The target is the gamma subunit of urease, the enzyme that breaks down urea. The site of interest is a mostly helical surface near its N-terminus, where a nonpolar patch lies beside a cluster of arginines.

Target sequence: MNLTPKEQERLTVFMAAELARRRKERGVALNHPESVAYISDWCFERGRDGWSVAEIRAEATQLLDPEDVMEGVPEMVDIIQVEPTFPDGTKLVTVHDPIRSTAGTESDSEPESAADGGDPADAEEADS

The starting design is a 70-residue minibinder: SMSIFDFARMMVKAIQKLFSEKLDEAGLDELEAQAIAQVRAEVPPEDIDDFIAVGRRGFAGMKRYARENN

A model of the two together, with the target as the first chain:
Amino acid sequence: MNLTPKEQERLTVFMAAELARRRKERGVALNHPESVAYISDWCFERGRDGWSVAEIRAEATQLLDPEDVMEGVPEMVDIIQVEPTFPDGTKLVTVHDPIRSTAGTESDSEPESAADGGDPADAEEADS
Amino acid sequence: SMSIFDFARMMVKAIQKLFSEKLDEAGLDELEAQAIAQVRAEVPPEDIDDFIAVGRRGFAGMKRYARENN
Repeated sequence: MNLTPKEQERLTVFMAAELARRRKERGVALNHPESVAYISDWCFERGRDGWSVAEIRAEATQLLDPEDVMEGVPEMVDIIQVEPTFPDGTKLVTVHDPIRSTAGTESDSEPESAADGGDPADAEEADS
Repeated sequence: SMSIFDFARMMVKAIQKLFSEKLDEAGLDELEAQAIAQVRAEVPPEDIDDFIAVGRRGFAGMKRYARENN
């Protein structure tokens, strides 16, 4: 079995993110590459989970606070761009300024989850 | 000095060898020992435990795969 270049890149990001997650778990501030790997891997996984691009963009800005990373890193990570594979195809996800000083700023408004966007489920609209 | 991405590439190469050469546990033990030795030689002391922990988990998964498929 041969891994394609795209599969190799995906595994490389996954392995780098494993290191980043372990460091964050024990309270070590992440450097620039660790922060990029951490956020990128999360976006790839949410695409596999079937999240919308809008949901991923909104939540990706809530993963790391400036105190989770080394000084200067928030300004160094001004854009992250990945192409996760979703159940219905590969789509571009672009996240601007993902490491922000306040979680009170809403990225894409109160979107998707509360959207009545034809989600007739009734019990709890937090789903889908 | 070994970067986080150099380490990740080393692990991906080990996975490729597992598949292409159908390594058994003994072959994977040897690759693991080499990977750990390289980490100890090239990774700053403060980071060694993190690299080793992730490496050991990856090789454990590879050995499990080899046992079930090879």

All structures here are computed, so every effect on binding is a prediction rather than a measurement.

The binder's first helix lays Ile4, Phe5, Phe7, Ala8, Met11 and Val12 across a stretch of the target that includes Thr12, Met15, Ala16 and Leu19. Its third helix brings Asp47 and Asp50 to the target's arginines. Each candidate is made from, and compared with, the best design so far, called the parent.

## Positions 5, 8, 50 and 51

Changing binder phenylalanine 5 to histidine, alanine 8 to tyrosine, aspartate 50 to glutamine and phenylalanine 51 to methionine would impair recognition of the target. True? Yes, predicted recognition is badly impaired, and the parent stays.

In the parent, Phe5 rests on target Ala16 and Pro33, Ala8 on Thr12 and Met15, and Phe51 on Leu19, while Asp50 forms salt bridges with target Arg23 and Arg26. The candidate has no reliable bound structure, and the blame cannot be divided among its mutations.

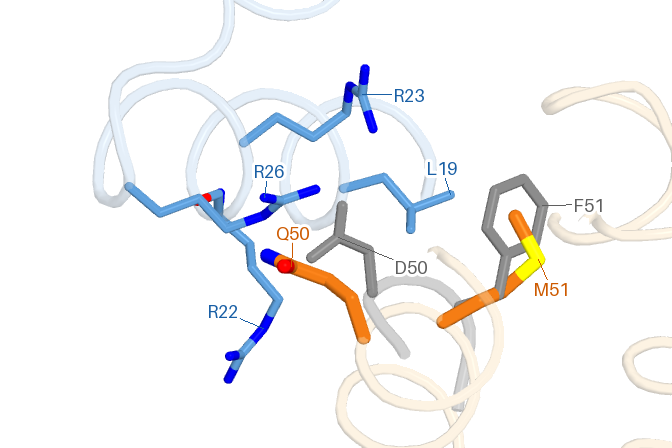
Aspartate 50 to glutamine and phenylalanine 51 to methionine are overlaid on the parent's pose near target Leu19, Arg22, Arg23 and Arg26, with old side chains gray, new ones orange and target residues blue. Dashes in these pictures mark polar contacts in a single prediction; the text follows the consensus of the predictions, so the two can differ.

## Glutamate at 8

Is alanine 8 to glutamate harmful or helpful to the complex? It is predicted to be very harmful, and is dropped.

Alanine's methyl group fits against target Thr12 and Met15, but with glutamate the binder cannot be placed with any certainty. The longer side chain probably lacks room, and burying its charge would add a further cost.

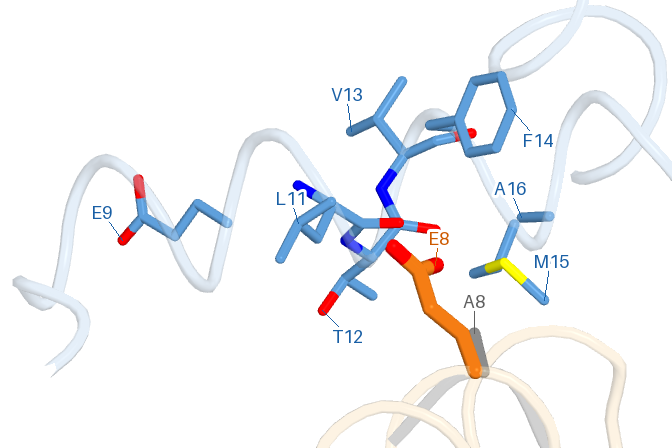
Alanine 8 to glutamate is overlaid on the parent's pose beside target Thr12, Met15 and Ala16.

## Positions 5, 19, 50 and 53

Do phenylalanine 5 to valine, phenylalanine 19 to tyrosine, aspartate 50 to valine and alanine 53 to valine reduce the binder's affinity? Yes, predicted affinity falls steeply, so the parent stands.

No dependable pose emerges. Valine cannot keep Asp50's salt bridges, and it offers target Ala16 and Pro33 less surface than Phe5 does. Either could matter, as could disturbing Ala53 against target Arg22 or Phe19, which grazes target Met1.

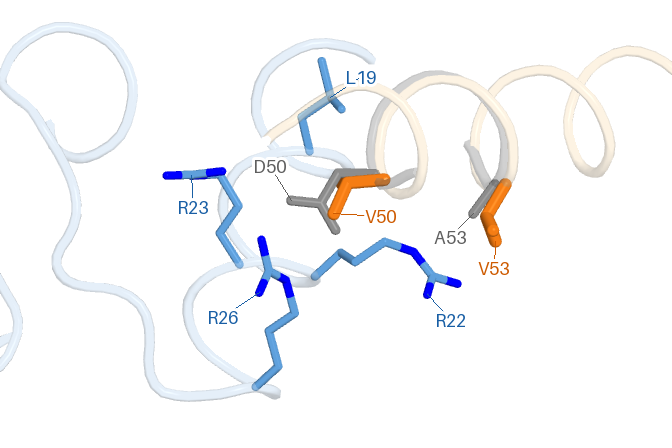
Aspartate 50 to valine and alanine 53 to valine are overlaid on the parent's pose near target Arg22, Arg23 and Arg26.

## Positions 7 and 16

What's the likely effect of phenylalanine 7 to glutamine with glutamine 16 to valine? Likely a large loss in binding, and neither is kept.

The parent's Phe7 covers target Leu19, while its Gln16 only brushes target Leu3. Trading an aromatic ring for a polar amide plausibly spoils that nonpolar contact, although the candidate's placement is too uncertain to confirm it.

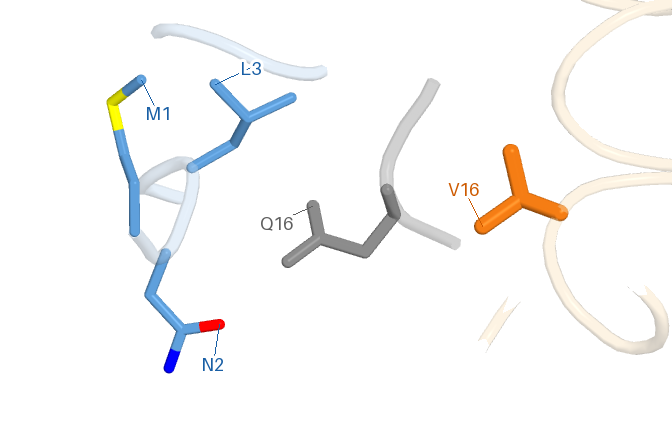
Glutamine 16 to valine is overlaid on the parent's pose beside target Met1, Asn2 and Leu3.

## Positions 4, 5, 7 and 9

Is binding worse or better with isoleucine 4 to leucine, phenylalanine 5 to arginine, phenylalanine 7 to arginine and arginine 9 to glutamine? Far worse in the prediction, so the parent remains.

Binder Ile4, Phe5 and Phe7 together cover target Ala16, Leu19 and Pro33, whereas Arg9 hardly reaches target Thr12. Putting charged arginines on that greasy surface may be why no convincing complex forms.

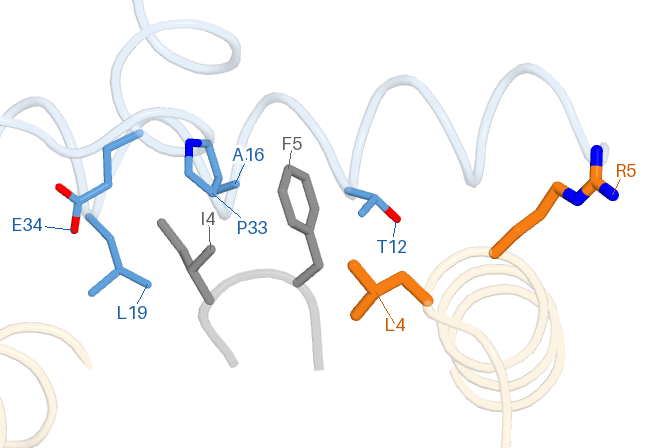
Isoleucine 4 to leucine and phenylalanine 5 to arginine are overlaid on the parent's pose near target Ala16, Leu19 and Pro33.

## Positions 8, 16, 19 and 50

What do alanine 8 to valine, glutamine 16 to arginine, phenylalanine 19 to leucine and aspartate 50 to glutamate do to affinity? They sharply lower the predicted affinity, and the set is discarded.

The pose becomes unreliable. Valine adds bulk against target Thr12 and Met15, and glutamate keeps the charge facing the arginines but lengthens its reach. The other mutations alter faint contacts with the target's N-terminus. Their separate effects are hidden here.

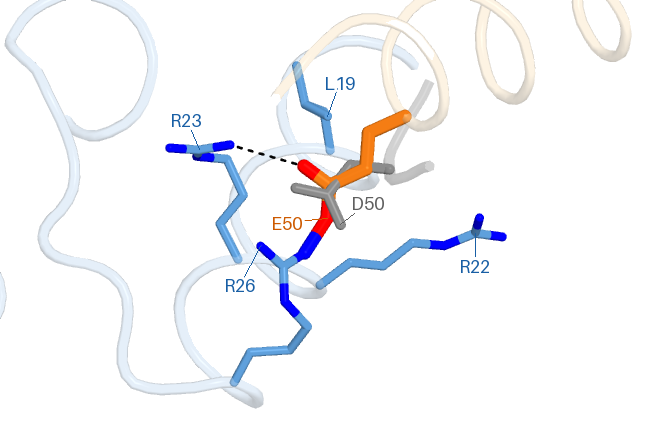
Aspartate 50 to glutamate appears with target Leu19, Arg22, Arg23 and Arg26.

## Glutamine at 53

Alanine 53 to glutamine would impair recognition of the target. True? Not true: predicted recognition stays about steady, and the parent is retained.

Glutamine keeps alanine's contact with target Arg22 and adds a hydrogen bond to it. Meanwhile, target Glu18 loses its contact with binder Val54 and its salt bridge with binder Arg57. The gain and the losses may roughly cancel.

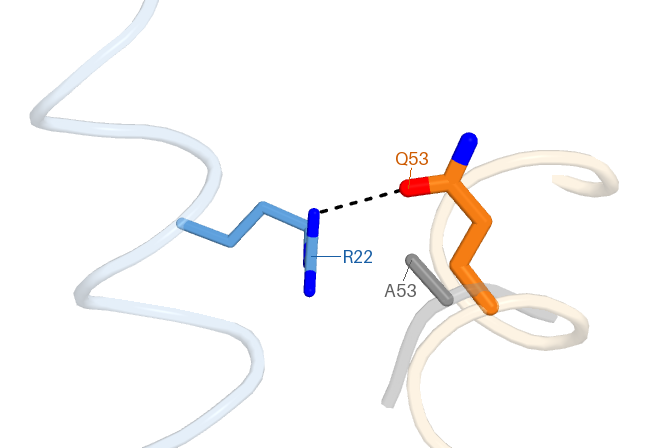
Alanine 53 to glutamine appears beside target Arg22.

## Tyrosine at 50

Is aspartate 50 to tyrosine harmful or helpful to the complex? Severely harmful, by prediction, so aspartate stays.

Asp50 lies against target Arg22 and pairs with Arg23 and Arg26. With a bulky, neutral ring in its place, the binder finds no well-defined position. This single mutation suggests that the arginine cluster favors a compact, negatively charged partner.

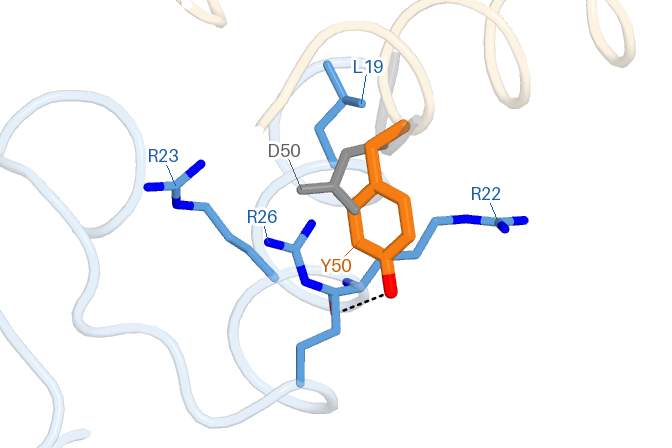
Aspartate 50 to tyrosine appears among target Leu19, Arg22, Arg23 and Arg26.

## Tryptophan at 47

Does aspartate 47 to tryptophan reduce the binder's affinity? Yes, it reduces the computed affinity and is not carried forward.

Tryptophan cannot replace Asp47's salt bridge to target Arg23, and the bound arrangement becomes uncertain. The setback is clear but smaller than with tyrosine at 50, perhaps because Asp47 is less central to the cluster.

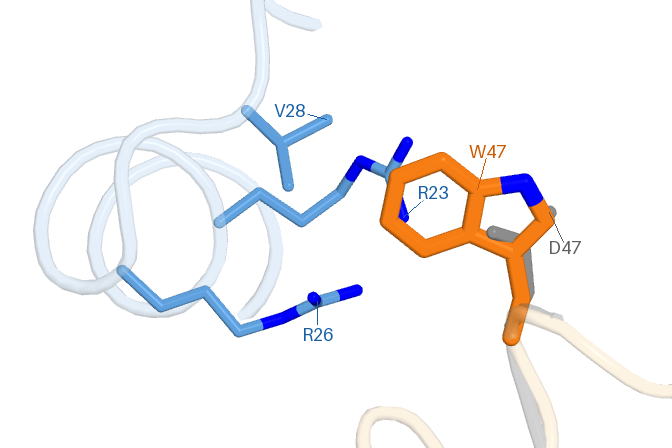
Aspartate 47 to tryptophan is overlaid on the parent's pose near target Arg23, Arg26 and Val28.

## Positions 3 and 19

What's the likely effect of serine 3 to asparagine with phenylalanine 19 to leucine? Likely a large gain in binding, and this candidate becomes the parent.

Where Phe19 only grazes target Met1, the binder's new Leu19 settles against both Met1 and Leu3. Asn3 lightly touches target Pro33, whereas Ser3 has no lasting contact. Leucine may fit the target's N-terminus better than a flat ring, but the credit belongs to the pair. The same leucine appears in an earlier losing set, a reminder that a group's result says little about each member.

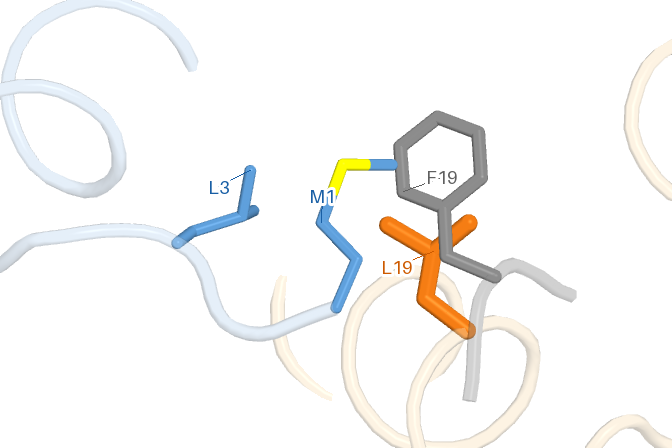
Phenylalanine 19 to leucine appears beside target Met1 and Leu3.

## Positions 4, 9, 20 and 50

Is binding worse or better with isoleucine 4 to lysine, arginine 9 to serine, serine 20 to valine and aspartate 50 to tryptophan? Modelled binding is much worse, and the parent holds.

Asp50 now forms salt bridges with target Arg22, Arg23 and Arg26, none of which tryptophan can make. Lysine brings charge to where Ile4 meets target Ala16, Leu19, Pro33 and Glu34. These seem likelier causes than losing the glancing contacts of binder Arg9 and Ser20, though there is no trustworthy pose to inspect.

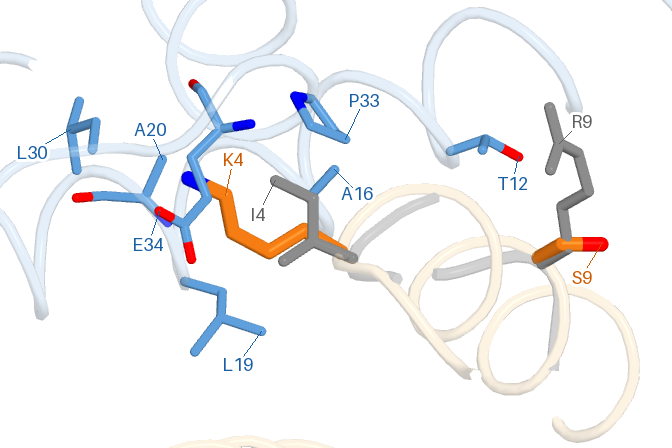
Isoleucine 4 to lysine and arginine 9 to serine are overlaid on the parent's pose near target Thr12, Ala16, Leu19, Pro33 and Glu34.

## Positions 8, 9, 47 and 50

What do alanine 8 to arginine, arginine 9 to glutamine, aspartate 47 to glutamine and aspartate 50 to asparagine do to affinity? They are expected to lower it greatly, and none is kept.

The binder adopts a different pose. Residue 8 leaves target Thr12, Met15 and Ala16 for Ile79, and the other mutated residues make no stable contact. Crowding the first helix while neutralizing both aspartates probably makes the original site unfavorable.

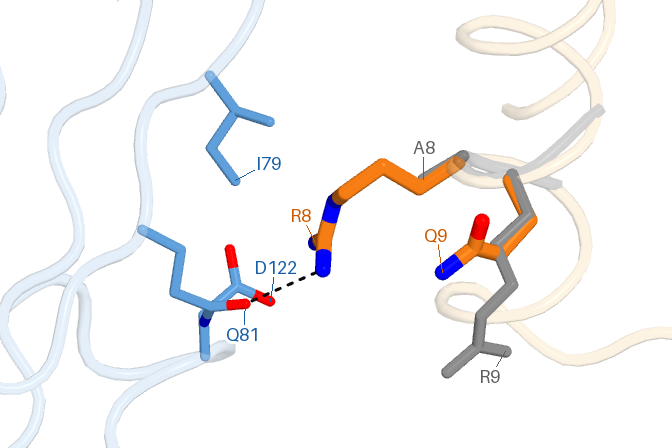
Alanine 8 to arginine and arginine 9 to glutamine appear near target Ile79, Gln81 and Asp122, with the parent overlaid on the candidate's pose.

## Valine at 8

Alanine 8 to valine, on its own, would impair recognition. True? True, predicted recognition suffers heavily, so the parent is unchanged.

Ala8 nestles among target Thr12, Met15 and Ala16, and with valine no credible pose remains. Because valine is also nonpolar, size and branching are the likely problem: the helices seem to approach too closely for even this modest addition.

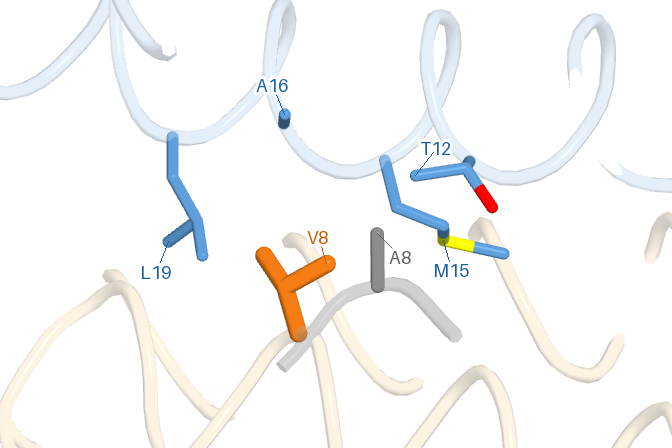
Alanine 8 to valine appears with target Thr12, Met15, Ala16 and Leu19.

## Positions 16, 19, 50 and 51

Are glutamine 16 to phenylalanine, leucine 19 to lysine, aspartate 50 to isoleucine and phenylalanine 51 to aspartate in the binder harmful or helpful? The prediction is very harmful, and all are dropped.

In this parent, Gln16 hydrogen-bonds to target Asn2 and to the backbone of Met1 and Leu3, which a phenylalanine side chain cannot do. Asp50's salt bridges are forfeited too, and charges replace the nonpolar groups facing target Met1, Leu3 and Leu19. Any of these could explain the lack of a settled pose.

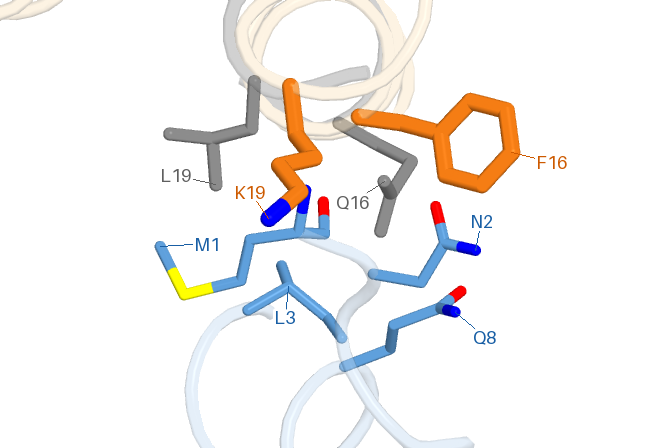
Binder glutamine 16 to phenylalanine and leucine 19 to lysine are overlaid on the parent's pose near target Met1, Asn2, Leu3 and Gln8.

## Tyrosine at 51

Does phenylalanine 51 to tyrosine reduce the binder's affinity? No, it raises the predicted affinity, giving a new parent.

Both rings lean on target Leu19, and elsewhere binder Ile4 gains a contact with target Ala20. The added hydroxyl shows no hydrogen bond to the target. A subtle shift in seating is possible, but the contacts do not fully explain the gain.

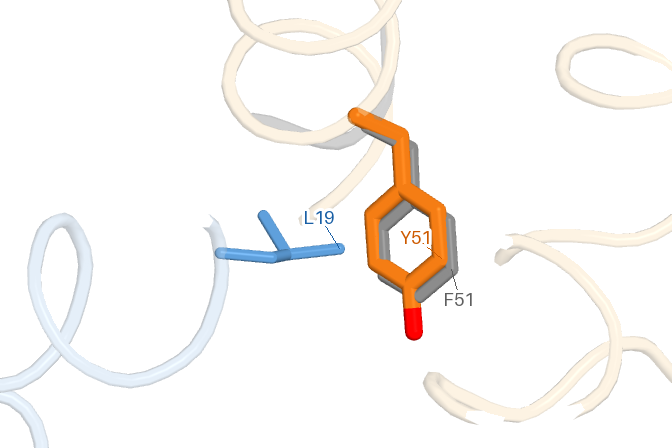
Phenylalanine 51 to tyrosine appears beside target Leu19.

## Positions 4, 8, 15 and 24

What's the likely effect of isoleucine 4 to valine, alanine 8 to glycine, isoleucine 15 to methionine and aspartate 24 to asparagine? Likely a gain in binding, and all four are carried forward.

Val4 keeps isoleucine's contacts except target Ala20, and Gly8 only skims the surface that alanine presses against. Binder Ile15 barely reaches target Leu3 and Leu11, but its replacement lies against the target's own Met15. Residue 24 has no steady contact either way. Smaller side chains may ease the fit while methionine adds packing, though no mutation is tested alone.

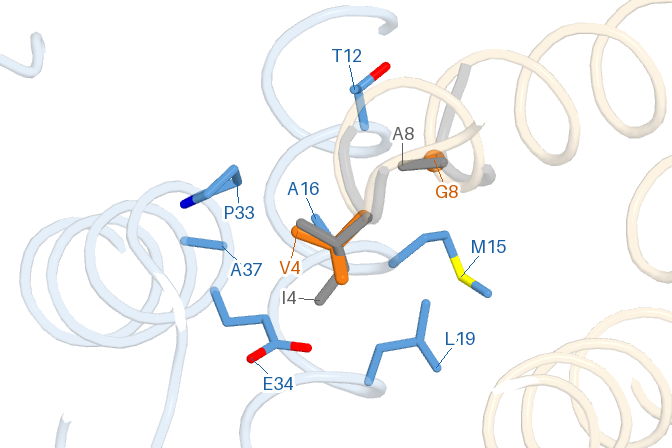
Isoleucine 4 to valine and alanine 8 to glycine appear with target Thr12, Met15, Ala16, Leu19 and Pro33.

## Valine at 53

Is binding worse or better with alanine 53 to valine? Neither: predicted binding is essentially unchanged, and the parent keeps alanine.

Both side chains touch target Arg22. As with glutamine earlier, this position seems to have room for a larger residue without rewarding it.

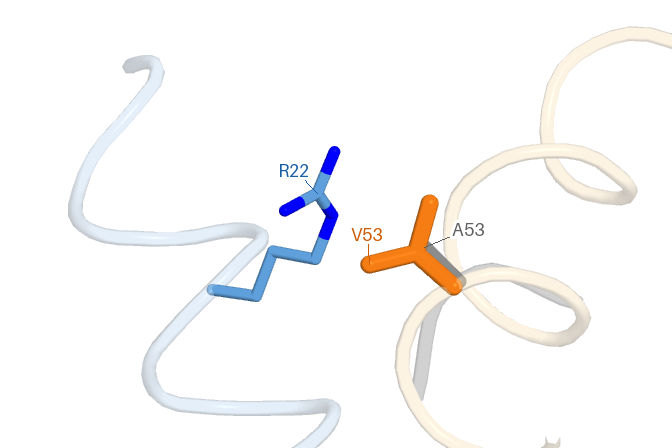
Alanine 53 to valine appears beside target Arg22.

## Positions 7 and 51

What do phenylalanine 7 to methionine and tyrosine 51 to leucine do to affinity? They lower the modelled affinity by a wide margin, and neither is adopted.

Both replacements still reach target Leu19, but residue 7 loses target Met15. Binder Asp50 also loses its packing and salt bridge with target Arg23, and Gln16 its packing against target Leu3. New contacts from binder Phe5 to target Val13 and binder Val54 to target Met15 apparently do not compensate. One or both rings may help position the whole interface.

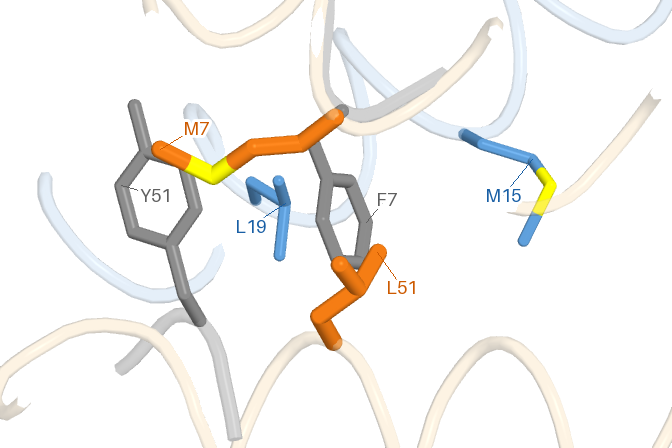
Phenylalanine 7 to methionine and tyrosine 51 to leucine appear with target Met15 and Leu19.

## What the target favors

The best design overall is the candidate that introduces Gly8, and its sequence is: SMNVFDFGRMMVKAMQKLLSEKLNEAGLDELEAQAIAQVRAEVPPEDIDDYIAVGRRGFAGMKRYARENN

It differs from the start by Asn3, Val4, Gly8, Met15, Leu19, Asn24 and Tyr51. It is predicted to bind far better, through a confidently modelled interface.

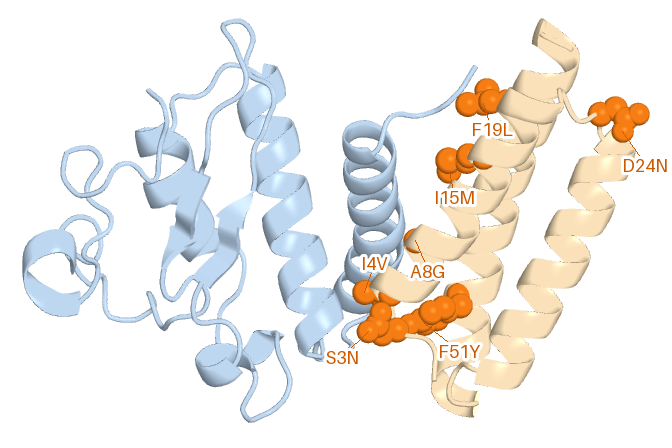
The whole complex shows the target in pale blue and the binder in pale orange, with side chains that differ from the start as orange spheres.

The predictions favor a nonpolar face on the binder's first helix. Val4 and Phe5 cover target Ala16 and Pro33, Phe7 spans target Met15 and Leu19, and binder Met11, Val12 and Met15 extend the strip. Position 8 does best when tiny, as alanine or glycine. At the target's N-terminus, the favored design pairs a hydrogen-bonding Gln16 with a leucine at binder position 19.

On the third helix, the predictions favor aspartates at 47 and 50 facing the target's arginines, and an aromatic ring at 51, preferably tyrosine, against target Leu19. Binder Val54 and Arg57 contact target Glu18 but are never varied, while position 53 tolerates alanine, glutamine or valine. The predictions argue against adding bulk at 8 or swapping either aspartate for a large neutral residue. More tentatively, since these mutations come in groups, they also disfavor putting charge on the nonpolar face or removing the rings at 5, 7 and 51.